A phenylalanine on a loop of the target, a bacterial adenine-specific DNA methyltransferase, lay against the first and third helices of a 65-residue minibinder. Binder leucines covered a hydrophobic surface nearby, and the binder's only strand paired with a target strand. All structures and binding outcomes here were predicted by computation, not measured in a laboratory.

Target: MHALSYLSAKGRAAIVSFPGIFYRGGAEQKIRQYLVDNNFVETVIALAPNLFFGTSIAVNILVLSKHKADTQTQFIDASGLFKSATNNNILEDEHIEQILKLFVDKEDVPHLAKSVSNDEIANDENNYNLSVSSYVEPEDTRELIDIDQLNEDIRKTVANIDRLRAEIDKIVAEIEA

Starting binder: NEEDEEQDIRNARQIGLLALALALGEGPEKLAKLREELSEADDKKALEMLKAGETFIVVVPDDDQ

Predicted structure:
């Protein structure tokens, strides 16, 4: 609430925080209710995980504005926008350029950006949840799940585990002999 | 190690730059100019807050856009 008290009628705030404030209940949910009901939430952005050593949890950005002309909140799923490095993920210039383009354009882009009415966010099913994953569907790399193929993959994995167990048992027996 | 520290600072800079641009309502064409407004001290401060699990806030009054 402190950031909101500093906004003028036309000003913006960008709040960088960890994900819990976007979905947890209690006092945080009451704050989200206030923000959504007053149409102060402009955009919520989910960034890539593993950006910092020592934490795997993704950082999110909440953009607040008092001058919104519509009653919609934009959700941007930028969790796939990163470059993999050995120990962490890297957020490069091209990734933040893409996020800003989505933010300025406000157009829906499958799997990346979706505007959702405040009424939908406030409904019984969503209950003022501001997590991006609740509104933007990730790209489904498992578009065709064949149950028979999945069962066969499981069988192969179990067989490999059994084979490795047998090799380990053989090695242990040779050491103990 | 030094590589992890350098990447952390780089990522903190990118997040700070993004947050500033969002608060200004600017598009990607302004990023080069906005990079000039962020100091190395700002980047280190942002990293400290993020690693501590703290929220940080960028506020831009409307008439400065």
């Amino acid at each position: 609430m402190h950031a909101l008290s500093y906004l003028s009628a036309k000003g913006r705030a960008a709040i960088v925080s960890f994900p819990g404030i976007f979905y947890r209940g209690g006092a945080e949910q009451k704050i989200r209710q206030y923000l959504v009901d007053n149409n102060f939430v402009e955009t919520v952005i989910a960034l890539a995980p593993n950006l910092f050593f020592g934490t795997s949890i993704a950082v999110n950005i909440l953009v607040l504005s008092k001058h919104k002309a519509d009653t919609q909140t934009q959700f941007i799923d930028a969790s796939g926008l990163f470059k993999s490095a050995t120990n962490n993920n890297i957020l490069e210039d091209e990734h933040i350029e893409q996020i800003l383009k989505l933010f300025v354009d406000k157009e829906d882009v499958p799997h990346l950006a979706k505007s959702v009415s405040n009424d939908e966010i406030a409904n019984d099913e969503n209950n003022y949840n501001l997590s991006v994953s609740s509104y933007v569907e990730p790209e489904d790399t498992r578009e065709l799940i064949d149950i028979d193929q999945l069962n066969e993959d499981i069988r192969k994995t179990v067989a490999n585990i059994d084979r490795l167990r047998a090799e380990i048992d053989k090695i242990v027996a040779e050491i103990e002999a | 190690n030094e590589e992890d520290e350098e990447q952390d600072i780089r990522n903190a800079r990118q997040i700070g730059l993004l947050a500033l641009a969002l608060a200004l309502g600017e598009g990607p064409e302004k990023l080069a100019k906005l990079r000039e407004e962020l100091s190395e001290a700002d980047d280190k401060k942002a990293l400290e807050m993020l690693k501590a699990g703290e929220t940080f806030i960028v506020v831009v009054p409307d008439d400065d856009q």

## Design 1: positions 11, 56 and 58

With glutamine in place of Asn11, valine in place of Phe56 and isoleucine in place of Val58, the binder ranked about level with the start, which remained the running best. The longer amide on the first helix still hydrogen-bonded to the backbone of target Leu51, Asn89 and Leu91. Both strand positions kept their backbone pairing, although the side-chain contact with target Val16 went with the ring.

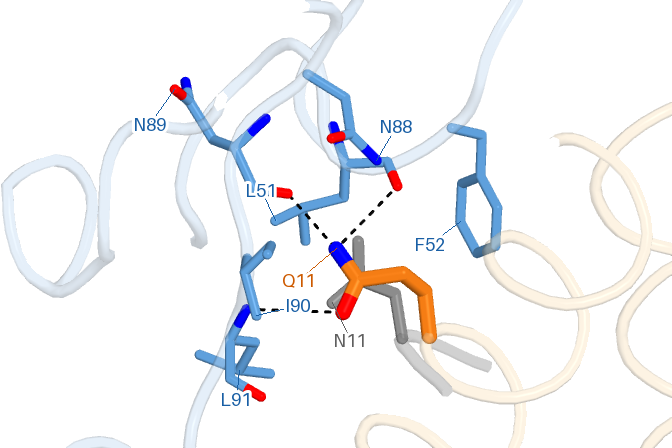
Glutamine (orange) in place of Asn11 (gray), with target Leu51, Asn89 and Leu91 (blue). Each close-up shows one of several predicted models, with close polar atoms joined by dashes; the discussion ignores those that don't recur across predictions.

## Design 2: positions 27 and 65

Tryptophan in place of Gly27 and aspartate in place of Gln65 ranked worse. These loop residues only grazed target Asp105 and Lys10, respectively. Glycine allows turns that other residues find difficult, so the loop may have been strained for little return.

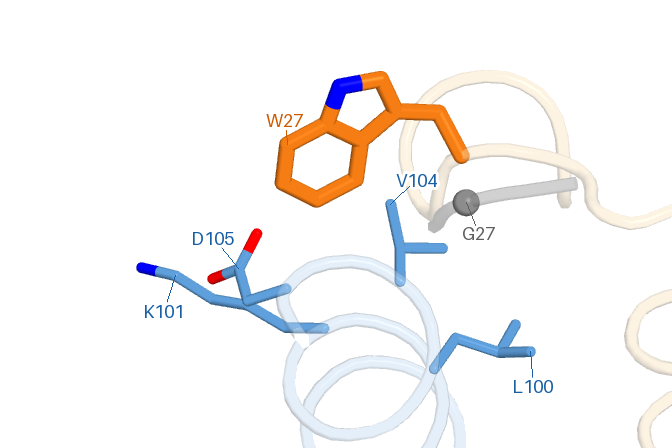
Tryptophan in place of Gly27, with target Leu100, Val104 and Asp105.

## Design 3: positions 4 and 27

Valine in place of Asp4 and methionine in place of Gly27 gave weaker predicted binding. Valine kept the first helix's contact with target Phe53 and added Asn87, while methionine reached target Val104. However, binder Leu18 and Leu22 lost target Leu100, perhaps a poor trade of central packing for peripheral contacts.

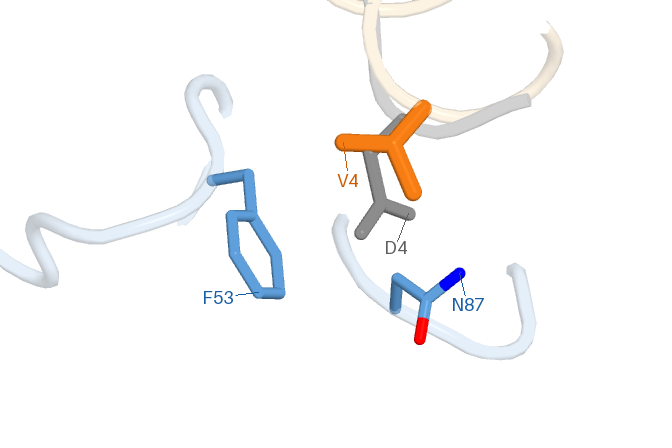
Valine in place of Asp4, with target Phe53 and Asn87.

## Design 4: positions 11 and 62

The design with valine in place of Asn11 and asparagine in place of Asp62 ranked worse. Valine still touched target Leu51 and Phe52 but could not replace the amide's hydrogen bonds, a likely cost. In the binder's tail, residue 62 also left target Ser8 and Lys10 for His67, so neither effect was isolated.

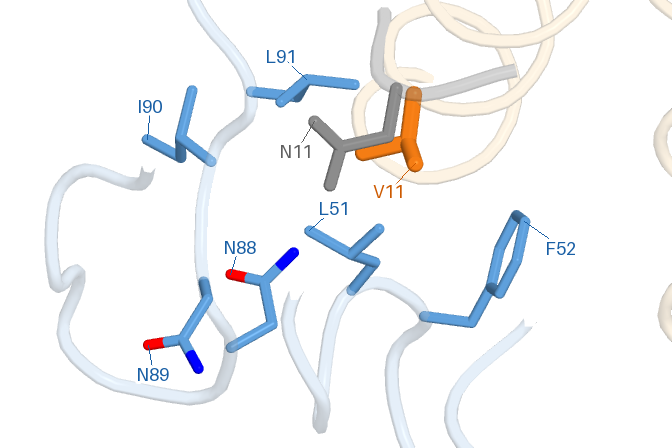
Valine in place of Asn11, with target Leu51, Phe52, Asn89 and Leu91.

## Design 5: positions 55 and 62

Serine in place of Thr55 and glutamate in place of Asp62 ranked better, and both were carried forward. Just before the binder's strand, serine preserved the hydrogen bond to target Ser17. Glutamate gave up the bonds to target Ser8 and Lys10 and found no lasting partner. These contacts did not explain the gain.

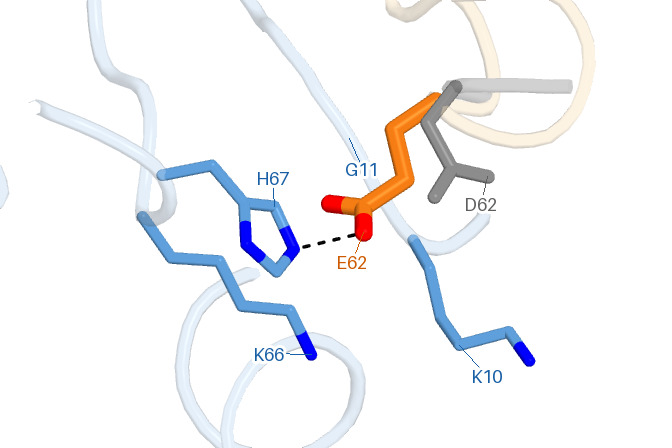
Glutamate in place of Asp62, with the old binder overlaid on the new pose near target Lys10 and His67.

## Design 6: positions 12, 14 and 59

With tyrosine in place of Ala12, arginine in place of Gln14 and tryptophan in place of Val59, the binder was predicted to bind more weakly. Arginine formed salt bridges with target Glu92 and Asp93, and tryptophan met target Tyr6. Yet tyrosine only brushed target Phe52, where alanine had fitted, and binder Asn11 lost that ring. Crowding beside the ring may have outweighed the new contacts.

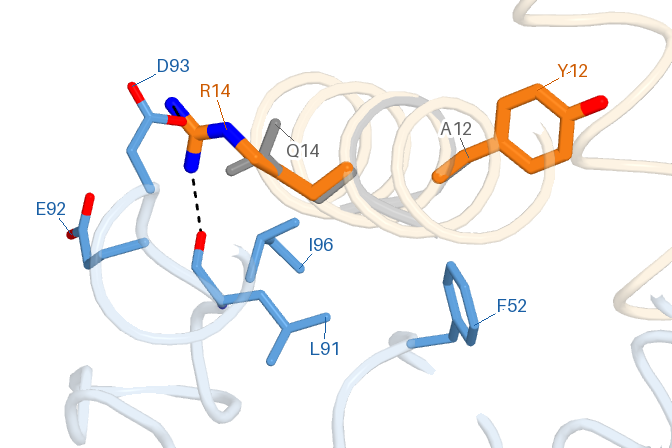
Arginine in place of Gln14 and tyrosine in place of Ala12, with target Phe52, Glu92 and Asp93.

## Design 7: positions 16, 47 and 57

Leucine in place of Gly16, alanine in place of Leu47 and threonine in place of Ile57 ranked better, giving a new running best. Leucine made no stable target contact but may have steadied the first helix, since glycine forms helices poorly. In the third helix, alanine largely released target Phe52, while binder Leu50 gained target Val16 and Phe18. Threonine kept the strand's contact with target Ile15. No single substitution could be credited.

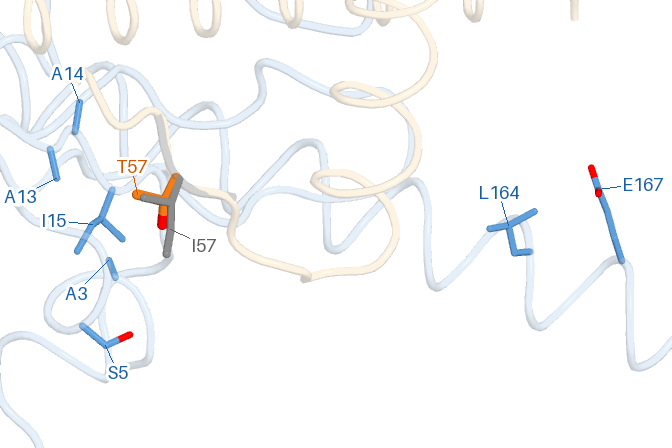
Threonine in place of Ile57, with target Ala3, Ala13 and Ile15.

## Design 8: positions 11, 28 and 56

Glutamine in place of Asn11, alanine in place of Pro28 and valine in place of Phe56 left the ranking essentially unchanged and were not kept. The amide's hydrogen bonds and the strand pairing survived. On the second helix, alanine retained target Glu97 but lost Leu100 and Lys101, suggesting some tolerance at this edge.

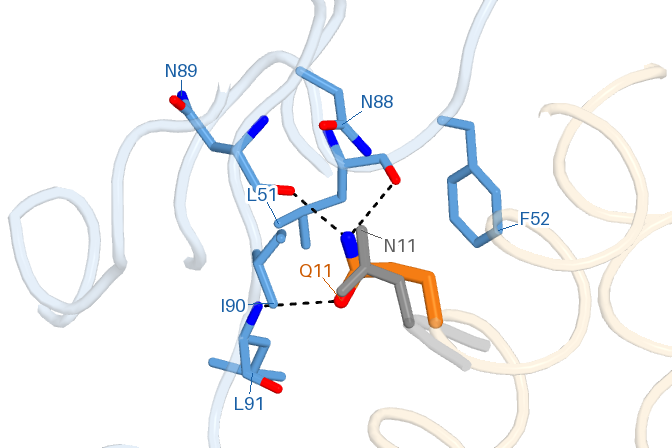
Glutamine in place of Asn11, with target Leu51, Phe52 and Ile90.

## Design 9: positions 8, 19 and 59

Asparagine in place of Asp8, valine in place of Ala19 and leucine in place of Val59 ranked worse. Asparagine kept the hydrogen bond to the backbone of target Phe53, and leucine settled against target Ala13. Valine pressed on target Ala14, Val16 and Ile61, while binder Leu50 lost target Val16 and Phe18. The added bulk may have displaced neighbouring packing.

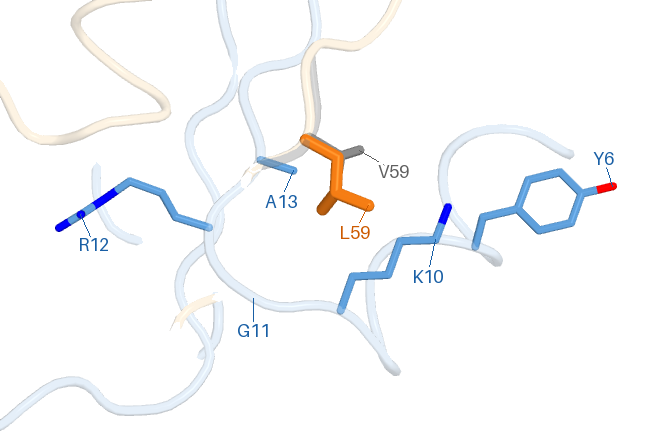
Leucine in place of Val59, with target Tyr6, Arg12 and Ala13.

## Design 10: positions 51 and 56

With alanine in place of Lys51 and arginine in place of Phe56, predicted binding was far weaker. Shortening the lysine on the third helix removed most of its contact with target Phe52. Arginine kept the backbone bond to target Val16 but not the packing. Designs with valine at 56 had lost that packing without penalty, so the new charge or the missing lysine seemed a likelier cause.

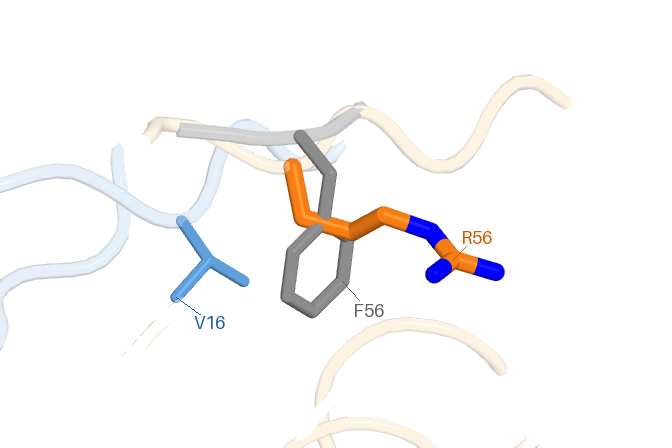
Arginine in place of Phe56, with target Val16.

## Design 11: positions 26 and 37

A binder with valine in place of Glu26 and arginine in place of Glu37 was predicted to bind more tightly and became the running best. Loop residue 26 still only skimmed target Leu100 and Val104, and residue 37, on the second helix, stayed off the interface. The contacts offered no explanation, though a less negative binder might suit the acidic stretch around target Asp93.

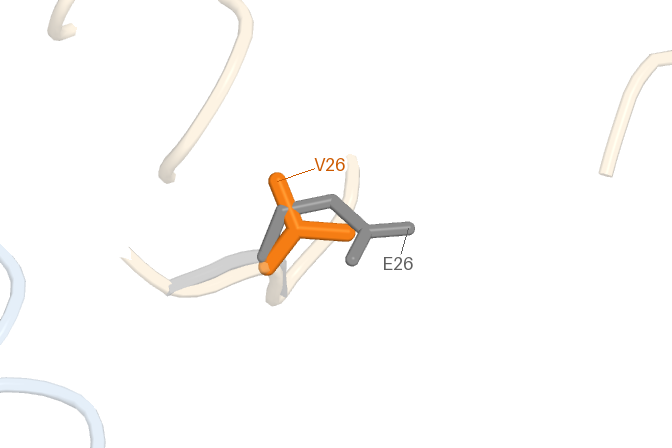
Valine in place of Glu26, with no target residue close enough to draw.

## Design 12: positions 14 and 27

Isoleucine in place of Gln14 and phenylalanine in place of Gly27 ranked worse. Isoleucine still rested against target Leu91 and Ile96 but lost the hydrogen bonds to target Asp93 and the Leu91 backbone. Phenylalanine reached target Val104. Either the missing bonds or the loss of the loop glycine could have been responsible.

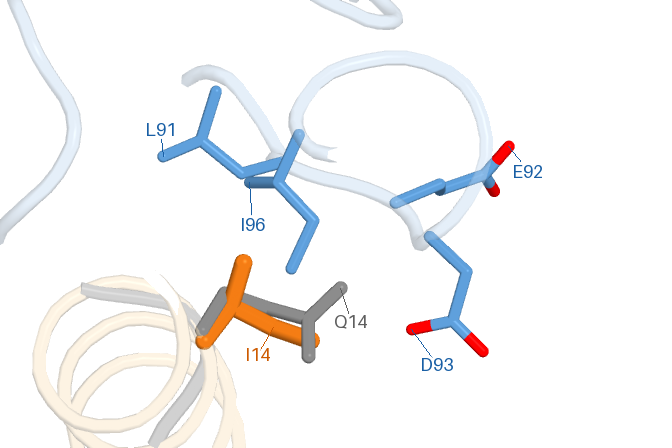
Isoleucine in place of Gln14, with target Leu91, Asp93 and Ile96.

## Design 13: positions 11 and 30

Glutamine in place of Asn11 and alanine in place of Lys30 ranked about the same, so the running best stood. Glutamine reproduced asparagine's contacts, and neither side chain at position 30, on the second helix, engaged the target.

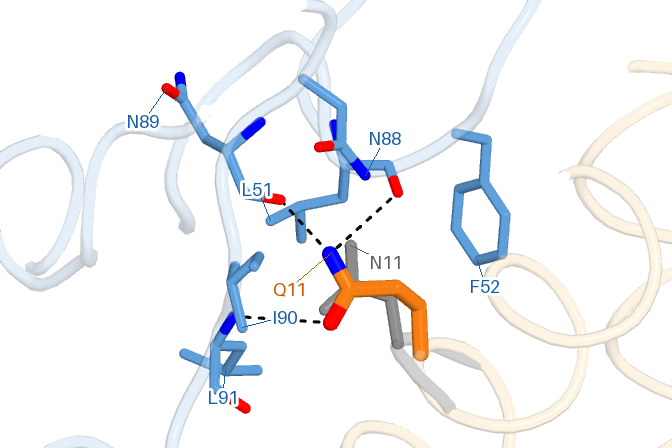
Glutamine in place of Asn11, with target Leu51, Asn89 and Leu91.

## Design 14: positions 11 and 14

Glutamine in place of Asn11 and arginine in place of Gln14 made no clear difference to predicted binding, and neither was retained. Both kept their bonds to the target backbone. Arginine lost the hydrogen bond to target Asp93 and formed none of the salt bridges seen in design 6, which suggested that those were not dependable.

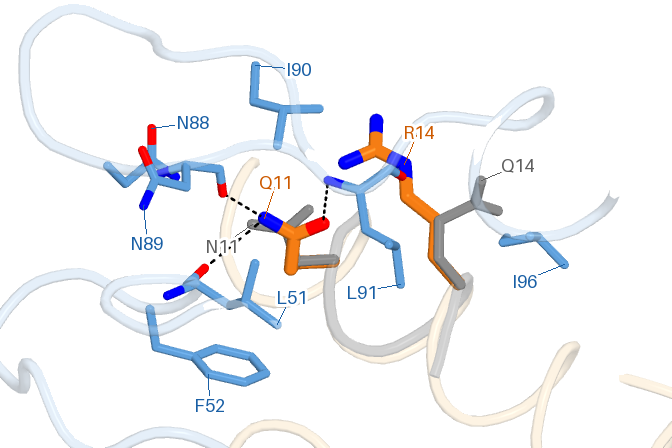
Glutamine in place of Asn11 and arginine in place of Gln14, with target Leu51, Leu91 and Ile96.

## Design 15: positions 4, 7 and 11

With arginine in place of Asp4, glutamate in place of Gln7 and glutamine in place of Asn11, the design ranked on a par with the running best and was set aside. Residue 4 touched target Phe53 despite its reversed charge, residue 7 moved from target Ile90 to Phe53, and residue 11 held its bonds. The start of this helix appeared permissive.

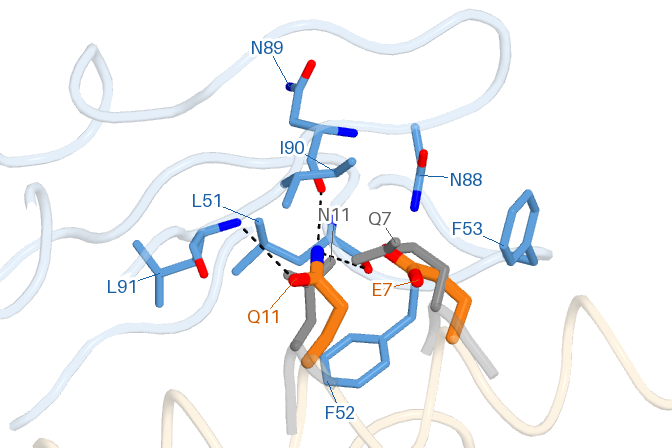
Glutamine in place of Asn11 and glutamate in place of Gln7, with target Phe52, Phe53 and Ile90.

## Design 16: positions 12, 15 and 19

Arginine in place of Ala12, alanine in place of Ile15 and valine in place of Ala19 ranked far worse. The isoleucine had spanned target Val16, Leu47, Phe52 and Val59, of which alanine reached only Phe52, probably leaving a hydrophobic cavity. Arginine bonded to the backbone of target Phe53 and valine met target Ala14 and Val16, but binder Asp8 and Lys51 lost target Phe52, so the larger residues may also have contributed.

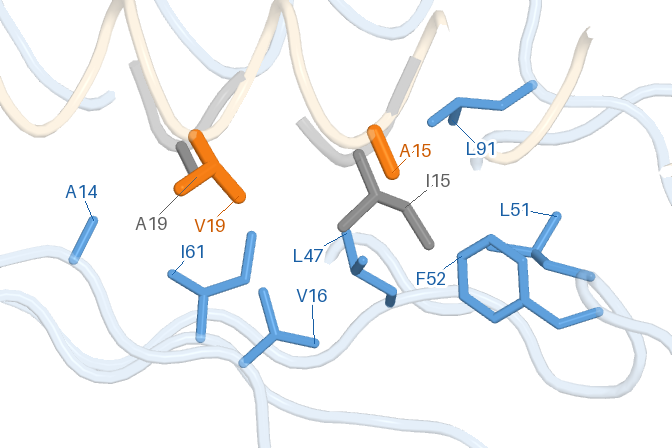
Alanine in place of Ile15 and valine in place of Ala19, with target Val16, Leu47 and Phe52.

## The overall best

Design 11 ranked best overall, and far better than the start. It carried Ser55 and Glu62 from design 5, Leu16, Ala47 and Thr57 from design 7, and its own Val26 and Arg37.

Final binder: NEEDEEQDIRNARQILLLALALALGVGPEKLAKLRERLSEADDKKAAEMLKAGESFTVVVPEDDQ

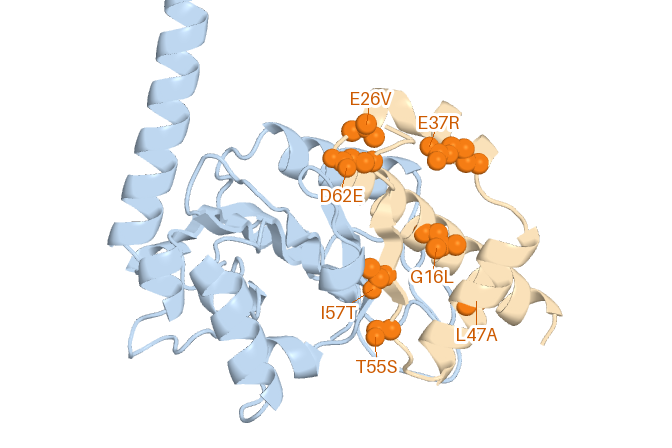
The final complex, with the target pale blue, the binder pale orange and the substituted side chains as orange spheres.

## What the target wanted

The predictions favored keeping a hydrophobic helix face, with binder Ile15 beside target Phe52 and the never-varied binder Leu18 and Leu22 against target Ile61 and Leu100. On the binder's polar rim they favored an amide at 11 and a hydrogen-bond donor at 14. Binder Leu50 and Lys51 helped cover target Phe52, while strand residues 56 and 58 paired with the target backbone and tolerated other nonpolar side chains.

The gains came from substitutions around this core. Designs ranked worse when they shrank binder Ile15, enlarged Ala12 or Ala19, replaced Gly27, made 11 or 14 nonpolar, or combined arginine at 56 with alanine at 51. Since substitutions always came in groups, each of these cautions remained an inference.